User: The target is the endonuclease VII domain-containing protein from Mycobacterium avium complex.

Target sequence: MSGALKPCIDCKAKGITTKRKPALKRDGTQVPGGRCVTHERARKSKTRDSAWERRLMAVYGITAEQYWAIYEYQGGKCYICQRATGVRKKLSVDHDHETGFVRGLLCGPCNRDVLGHLRDSVVALWRAITYLIFPPAQRLGIYVVAPCEAQNLTTNEGEAA

Starting minibinder: GKKLRREYLKVYNKGPEMLQEMLANTFLNAAKMQNKIGKLHVKLLKEEGKSKKEVKDIKRRVKKQYKRHKKEYKEMQKAIKKYKKENKELLKKV

A model of the two together, with the target as the first chain:
């Protein structure tokens, strides 16, 4: 498969006669398979997508089409944090461990460190909302500023009285 | 001293009690709505010609989901009652 430069097998199969650069290794020999750079990139992309699609079905029972439908519905982001887009690393497919239903797409941290840590507990999330609005320290009259934030309140340089 | 501290706690306690009851009741209403959606989905699967086995399985899982939501609501109500009781007892000490 390697050695002397061959015409791109995919160009030949498609009837493309336009000259295209052969896909080459660092040593100047043609990449095995005998494709141009364009078709070699396409082959690599298709192989990666096929492997991912197989994992989706085997592990979560959904197709790539279903994954992208959920992704689009969620605005192209992790549903919880609304930040992670899954461009570098695709979003995780989350499922309800009790019912088995696929729920949606989350980044690793939200899937693992938010829902996983809280064991999917709505009660825990309910407590977390209350905690953020009504911190126990303030209930006890403890209004202490953490040392790492104290500099923002004690700086008086250039300030008139 | 004691009078102002008691007033502070009385006002502060109302916030979490109100928030927790509102969220718990909203959660129950949402869970009822989701249960209706799940039941409609089961009917759609029947009309689409899905096998009886598949329809029964999804129906069972939908029921399991709602049962868990009802259980979570009961946990919230139990926690709210406990919190209110503890708040009353604390106010007596102040």
């Amino acid at each position: 498969m390697s050695g002397a430069l061959k015409p791109c097998i995919d160009c030949k199969a498609k009837g493309i006669t336009t000259k295209r650069k052969p896909a080459l290794k660092r040593d100047g020999t043609q990449v095995p398979g005998g494709r141009c750079v364009t078709h070699e990139r396409a082959r690599k992309s298709k192989t990666r997508d096929s492997a991912w699609e197989r994992r989706l079905m085997a592990v979560y029972g959904i197709t790539a089409e279903q994954y992208w439908a959920i992704y689009e519905y969620q605005g192209g982001k992790c549903y919880i944090c609304q930040r992670a887009t899954g461009v570098r690393k695709k979003l995780s497919v989350d499922h309800d461990h009790e019912t088995g239903f696929v729920r949606g797409l989350l980044c690793g941290p939200c899937n693992r460190d938010v829902l996983g840590h809280l064991r999917d507990s709505v009660v825990a999330l309910w407590r977390a909302i209350t905690y953020l609005i009504f911190p126990p320290a303030q209930r006890l009259g403890i209004y202490v500023v953490a040392p790492c934030e104290a500099q923002n309140l004690t700086t008086n340089e250039g300030e008139a009285a | 001293g004691k009078k102002l501290r008691r007033e502070y706690l009385k006002v502060y306690n109302k916030g979490p009690e109100m928030l927790q009851e509102m969220l718990a009741n909203t959660f129950l209403n949402a869970a009822k709505m989701q249960n209706k959606i799940g039941k409609l989905h089961v009917k759609l699967l029947k009309e689409e010609g899905k096998s009886k086995k598949e329809v029964k399985d999804i129906k069972r899982r939908v029921k399991k989901q709602y049962k868990r939501h009802k259980k979570e609501y009961k946990e919230m109500q139990k926690a709210i009652k406990k919190y209110k009781k503890e708040n009353k007892e604390l106010l007596k000490k102040v």

All structures, and all verdicts on whether binding rises, falls or holds, are computed rather than measured.

The first trial is p.Leu19Val/p.Val62Leu. Binder Leu19 rests against target Thr130, Ile133 and Phe134, and binder Val62 against target Phe101. Is this a gain, a loss or neutral for binding?

Model: A large predicted loss, with no reliable bound structure. These hydrophobic sites may be sensitive to shape, though either edit could be responsible. The starting design remains the parent.

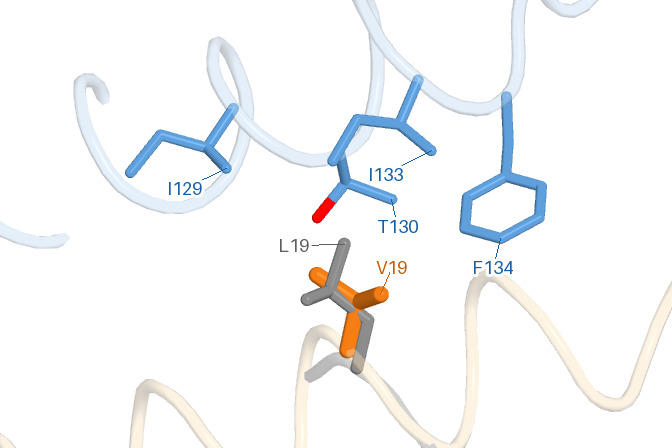
The p.Leu19Val edit is overlaid on the parent's pose near target Thr130, Ile133 and Phe134, with the old side chain gray, the new orange and target residues blue. Only one of the repeated predictions is pictured each time, with dashes for its possible hydrogen bonds; the text goes by what most predictions agree on, which may be fewer bonds.

User: In p.Asn13Asp/p.Ala79Gly, the original Asn13 hydrogen-bonds to target Arg139, and Ala79 touches target Trp126. Is the result a stronger or weaker binder?

Model: Stronger, as modelled, and it becomes the parent. Asp13 forms a salt bridge with target Arg139, binder Asn87 loses its hydrogen bond there, and Gly79 makes no lasting contact. Charge pairing plausibly helps, but the edits are not tested separately.

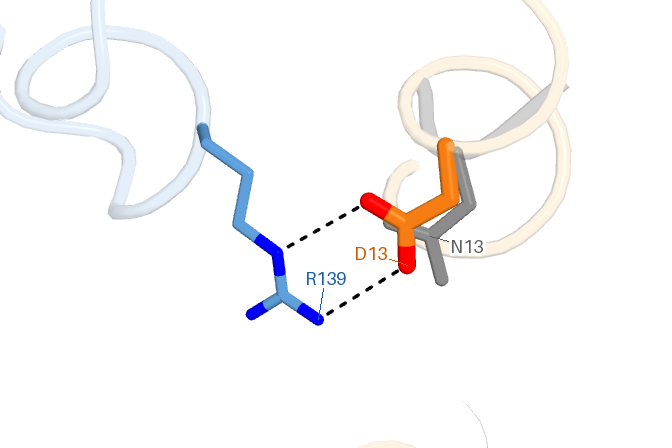
The p.Asn13Asp edit is shown with target Arg139.

User: Binder Gln65 contacts target Thr99, while Asn87 grazes target Arg139. How does p.Gln65Arg/p.Asn87Ser affect the bound state?

Model: It is predicted to be greatly destabilised, so the parent stays. The binder cannot be placed reliably, leaving no contacts to explain why.

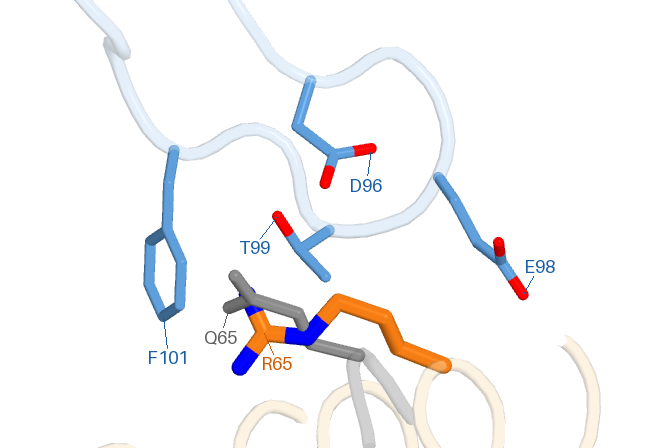
The p.Gln65Arg edit is shown with target Asp96, Glu98, Thr99 and Phe101.

User: Next is p.Lys2Arg/p.Pro16Ala/p.Lys71Arg/p.Asn87Ser. Neither lysine holds the target, Pro16 meets target Phe134, and Asn87 brushes target Arg139. Should this be avoided?

Model: No, it boosts predicted binding and becomes the parent. Arg71 pairs with target Glu98, and binder Tyr83 gains a hydrogen bond to target Arg139. The other edited positions behave as before. The added polar contacts may help, but no single edit earns the credit.

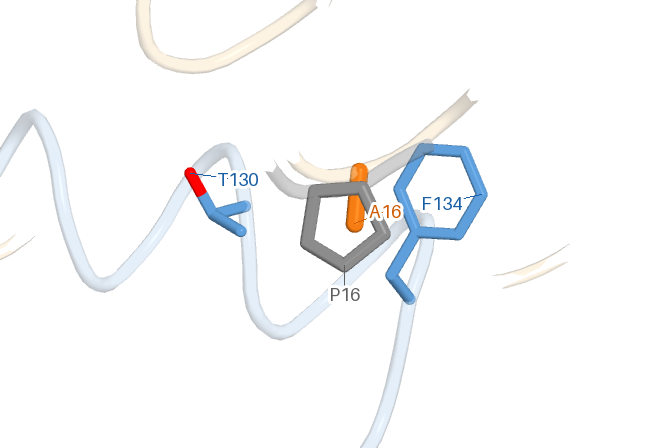
The p.Pro16Ala edit is shown with target Thr130 and Phe134.

User: Binder Asp13 pairs with target Arg139, which Ser87 skims. Ala16 touches target Phe134, and Gln20 target Trp126 and Thr130. Is p.Asp13Glu/p.Ala16Glu/p.Gln20Glu/p.Ser87Lys a gain, a loss or neutral?

Model: A large computed loss, without a dependable pose, so it is dropped. Burying glutamates against an aromatic patch may cost too much in lost hydration.

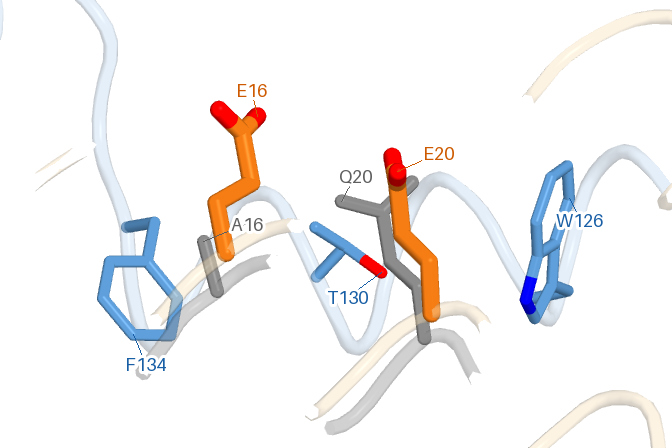
The p.Gln20Glu and p.Ala16Glu edits are shown with target Trp126, Thr130 and Phe134.

User: Binder Ile58, in the second helix, leans on target Phe101. Would p.Ile58Val bind more strongly or more weakly?

Model: Neither; predicted binding is comparable, and the parent stays. Valine still reaches Phe101, so the extra methyl group seems dispensable.

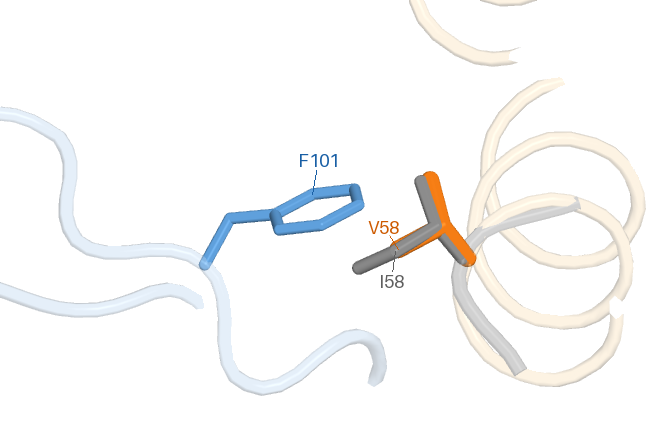
The p.Ile58Val edit is shown with target Phe101.

User: Binder Glu72 lies against target Val122 and Val123. What does p.Glu72Ile do to the bound state?

Model: The modelled complex is destabilised, so Glu72 stays. Ile72 touches only Val122, and binder Met76 loses both valines. A branched side chain may disturb the local fit despite being more hydrophobic.

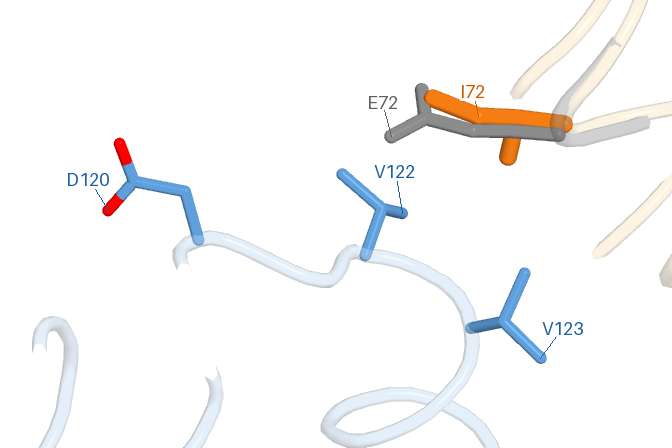
The p.Glu72Ile edit is shown with target Asp120, Val122 and Val123.

User: Should p.Tyr8Arg/p.Ala16Val/p.Leu23Lys/p.Lys64Met be avoided? Tyr8 hydrogen-bonds to target Gln138 and Tyr143, and Lys64 to target Glu98. Ala16 meets target Phe134, and Leu23 target Trp126 and Ile129.

Model: Yes, expected binding drops sharply, and no trustworthy pose emerges. Lys23 would bring charge onto a hydrophobic surface, one of several possible causes.

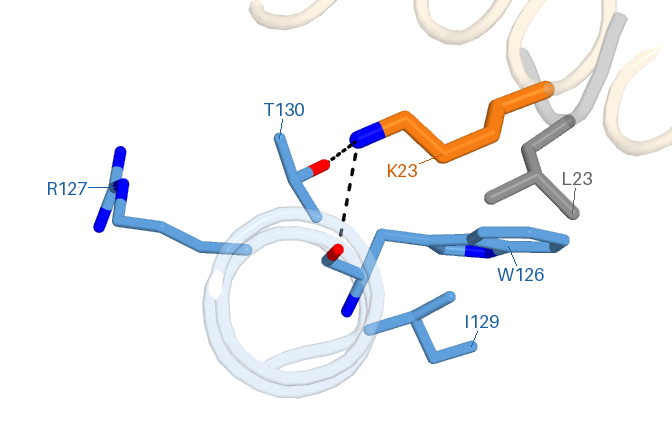
The p.Leu23Lys edit is shown with target Trp126, Arg127, Ile129 and Thr130.

User: Binder Glu86 forms a salt bridge with target Arg139. Label p.Glu86Phe as gain, loss or neutral.

Model: A large predicted loss, so Glu86 stays. Phe86 finds no stable contact, and binder Tyr83 lets go of Arg139. Binder Leu9 and Asp13 gain packing against that arginine, which apparently cannot replace the polar bonds.

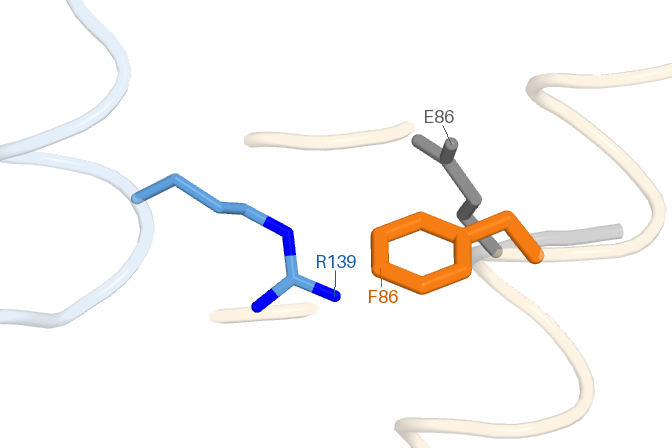
The p.Glu86Phe edit is shown with target Arg139.

User: Binder Leu19 touches target Ile133 and Phe134, Lys64 target Glu98, Glu72 target Val122 and Val123, and Glu75 target Val123. Is p.Leu19Pro/p.Lys64Glu/p.Glu72Ser/p.Glu75Gln stronger or weaker?

Model: Far weaker by prediction, with no credible pose, and it is discarded. Proline may break the first helix, and Glu64 may repel target Glu98.

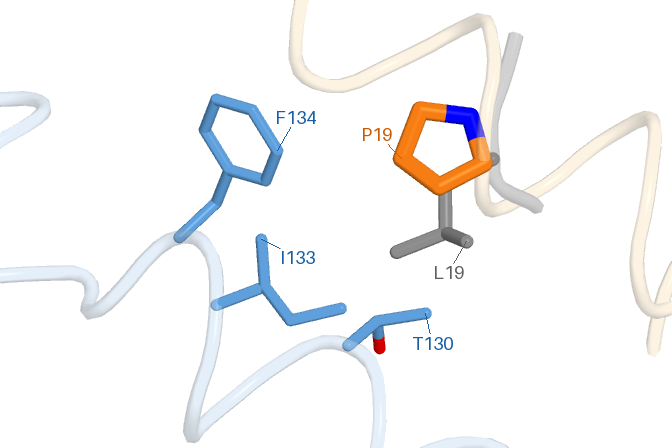
The p.Leu19Pro edit is shown with target Thr130, Ile133 and Phe134.

User: Binder Asp13 also pairs with target Arg139. How would you characterise the impact of p.Asp13Thr on the bound state?

Model: The computed complex is strongly destabilised, so Asp13 stays. Thr13 has no persistent contact. Binder Ser87 replaces Tyr83 in hydrogen-bonding to Arg139, and Lys64 loses packing against target Glu98. This lone edit suggests the negative charge matters.

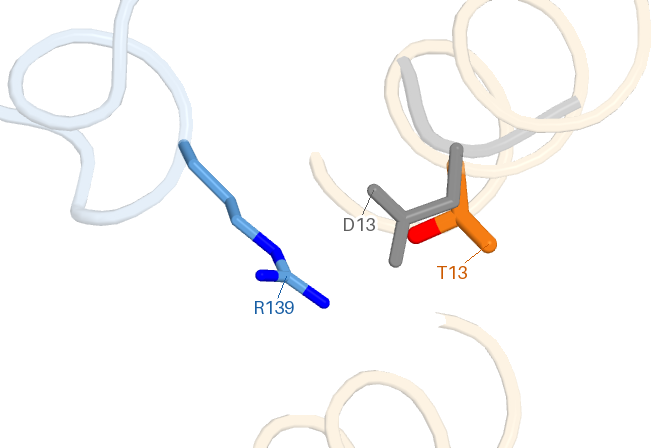
The p.Asp13Thr edit is shown with target Arg139.

User: Binder Ala16 sits on target Phe134, and Ile80 on target Trp126. Should p.Ala16Leu/p.Ile80Gln be avoided?

Model: Yes, predicted binding falls steeply. Both contacts survive, but Leu16 now touches target Thr130, which binder Gln20 loses, and Tyr83 leaves target Arg139. Crowding at position 16 or polarity at 80 could be responsible.

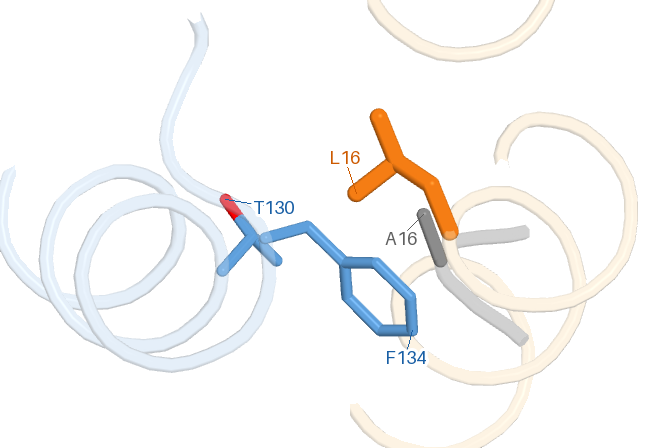
The p.Ala16Leu edit is shown with target Thr130 and Phe134.

User: Binder Gln20 contacts target Trp126 and Thr130, and Phe27 target Val122. Is p.Gln20Tyr/p.Phe27Tyr a gain, a loss or neutral?

Model: A large modelled loss, so the parent stands. Both tyrosines keep those contacts, but binder Tyr8 loses its hydrogen bond to target Tyr143, and Glu75 leaves target Val123. Added bulk may shift the binder.

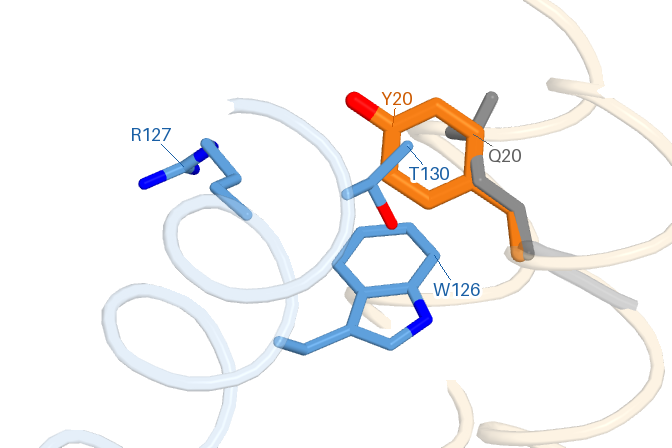
The p.Gln20Tyr edit is shown with target Trp126, Arg127 and Thr130.

User: Binder Phe27 and Glu72 both meet target Val122, while Glu86 and Leu90 engage target Arg139. Would p.Phe27Ile/p.Glu72Ile/p.Glu86Arg/p.Leu90Val be stronger or weaker?

Model: Much weaker, as predicted, with no dependable placement, so it is dropped. It includes p.Glu72Ile, already unfavourable alone, and Arg86 probably repels target Arg139.

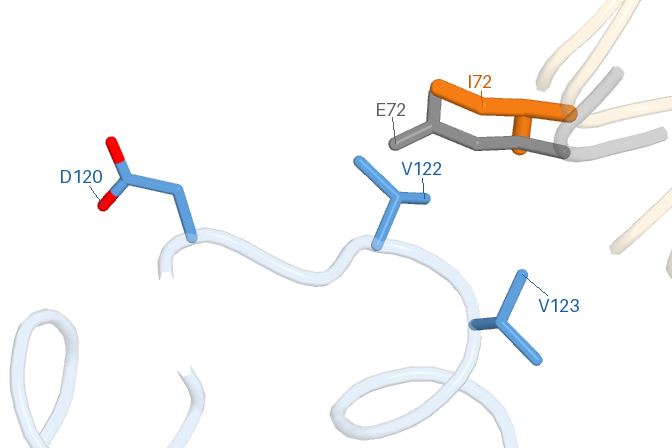
The p.Glu72Ile edit is shown with target Asp120, Val122 and Val123.

User: Binder Ile37, in the first helix, has no regular contact with the target. How does p.Ile37Ala affect the bound state?

Model: It is predicted to be stabilised, and this becomes the parent. Ala37 has no regular contact either, so the interface doesn't explain the gain. Alanine's preference for helices is one possibility.

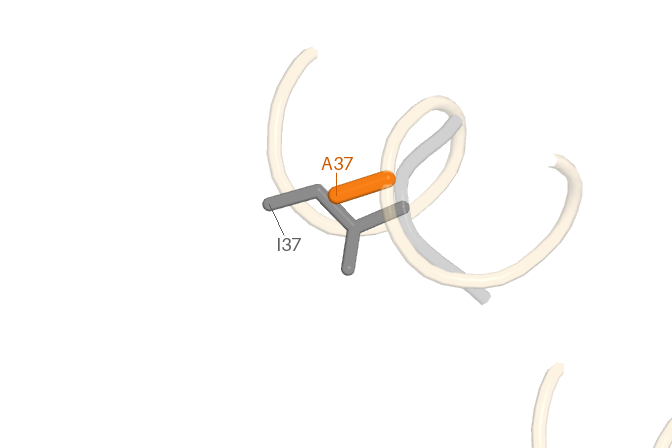
The p.Ile37Ala edit is shown, with no target residue near enough to draw.

User: Binder Met76 nestles against target Val122 and Trp126. Should p.Met76Leu be avoided?

Model: Yes, computed binding drops greatly. Leu76 keeps Trp126 but trades Val122 for target Val123, which binder Glu72 loses. Flexible, unbranched methionine probably fits this space better.

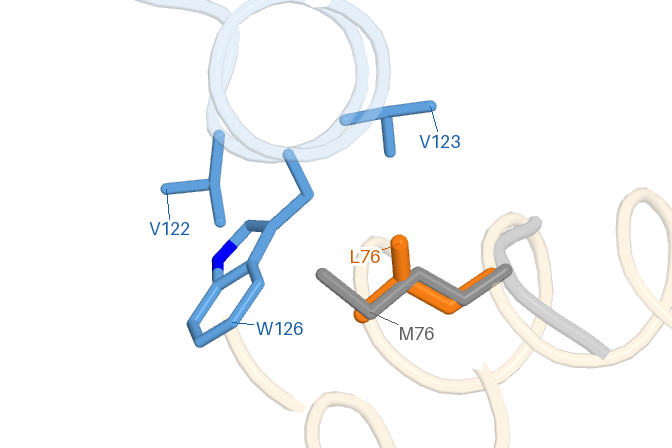
The p.Met76Leu edit is shown with target Val122, Val123 and Trp126.

User: Consider p.Gln20Lys/p.Lys64Tyr/p.Arg68Tyr/p.Leu90Val. Gln20 touches target Trp126 and Thr130, Lys64 and Arg68 touch target Glu98, Arg68 also pairs with target Asp96, and Leu90 meets target Arg139. Gain, loss or neutral?

Model: A large predicted loss, leaving the parent unchanged. Lys20 keeps the old contacts and both tyrosines reach Glu98, but Val90 disengages. The salt bridges from binder positions 68 and 71 vanish, suggesting that the acidic loop prefers positive partners, though no edit is isolated.

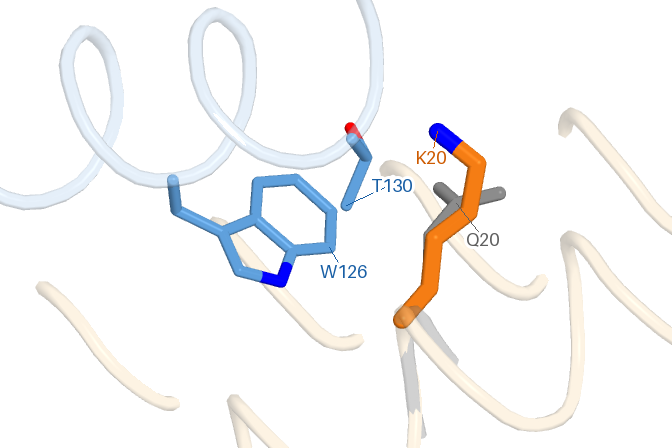
The p.Gln20Lys edit is shown with target Trp126 and Thr130.

User: Binder Glu54, in the second helix, makes no lasting target contact. Is p.Glu54Tyr stronger or weaker?

Model: Neither; expected binding is much as before, and the parent stays. Tyr54 doesn't engage the target either, which probably explains it.

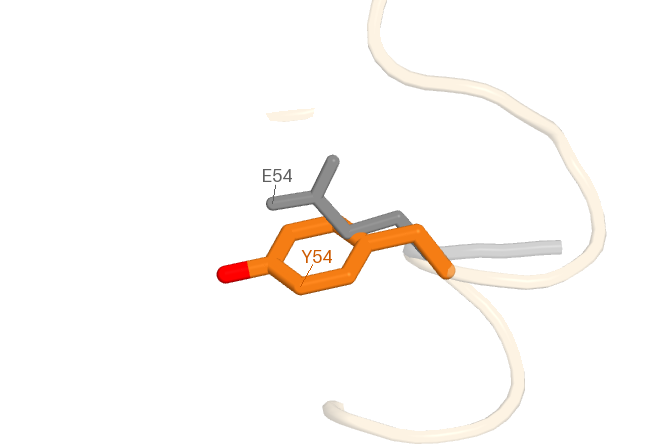
The p.Glu54Tyr edit is shown, with no target residue near enough to draw.

User: Which design is best overall, and what does this target want?

Model: The best carries p.Lys2Arg/p.Asn13Asp/p.Pro16Ala/p.Ile37Ala/p.Lys71Arg/p.Ala79Gly/p.Asn87Ser. It is predicted to bind far better than the start, with a confidently modelled interface.

Final sequence: GRKLRREYLKVYDKGAEMLQEMLANTFLNAAKMQNKAGKLHVKLLKEEGKSKKEVKDIKRRVKKQYKRHKREYKEMQKGIKKYKKESKELLKKV

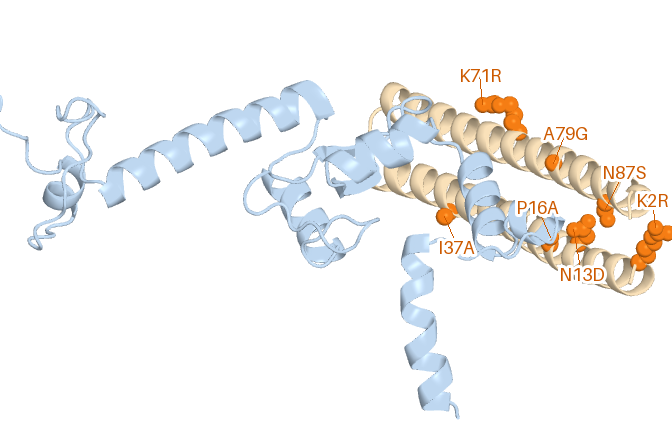
The final complex shows the target in pale blue, the binder in pale orange and side chains that differ from the start as orange spheres.

The predictions favour two helices covering a hydrophobic patch between charged sites. Target Arg139 wants acidic partners at binder positions 13 and 86, supported by Tyr12, Tyr83 and Leu90, while binder Tyr8 hydrogen-bonds nearby. The target's Asp96 and Glu98 appear to suit basic residues at binder positions 64, 68 and 71, and its Phe101 accepts isoleucine or valine at 58.

The target patch from Val122 to Phe134 is matched by the binder's small Ala16, nonpolar Leu19, Leu23, Phe27 and Ile80, and flexible Gln20, Glu72 and Met76. Single edits argue against removing either acid at target Arg139, or putting isoleucine at 72 or leucine at 76. Combined edits warn, less certainly, against new charge or bulk on the patch and proline in mid-helix.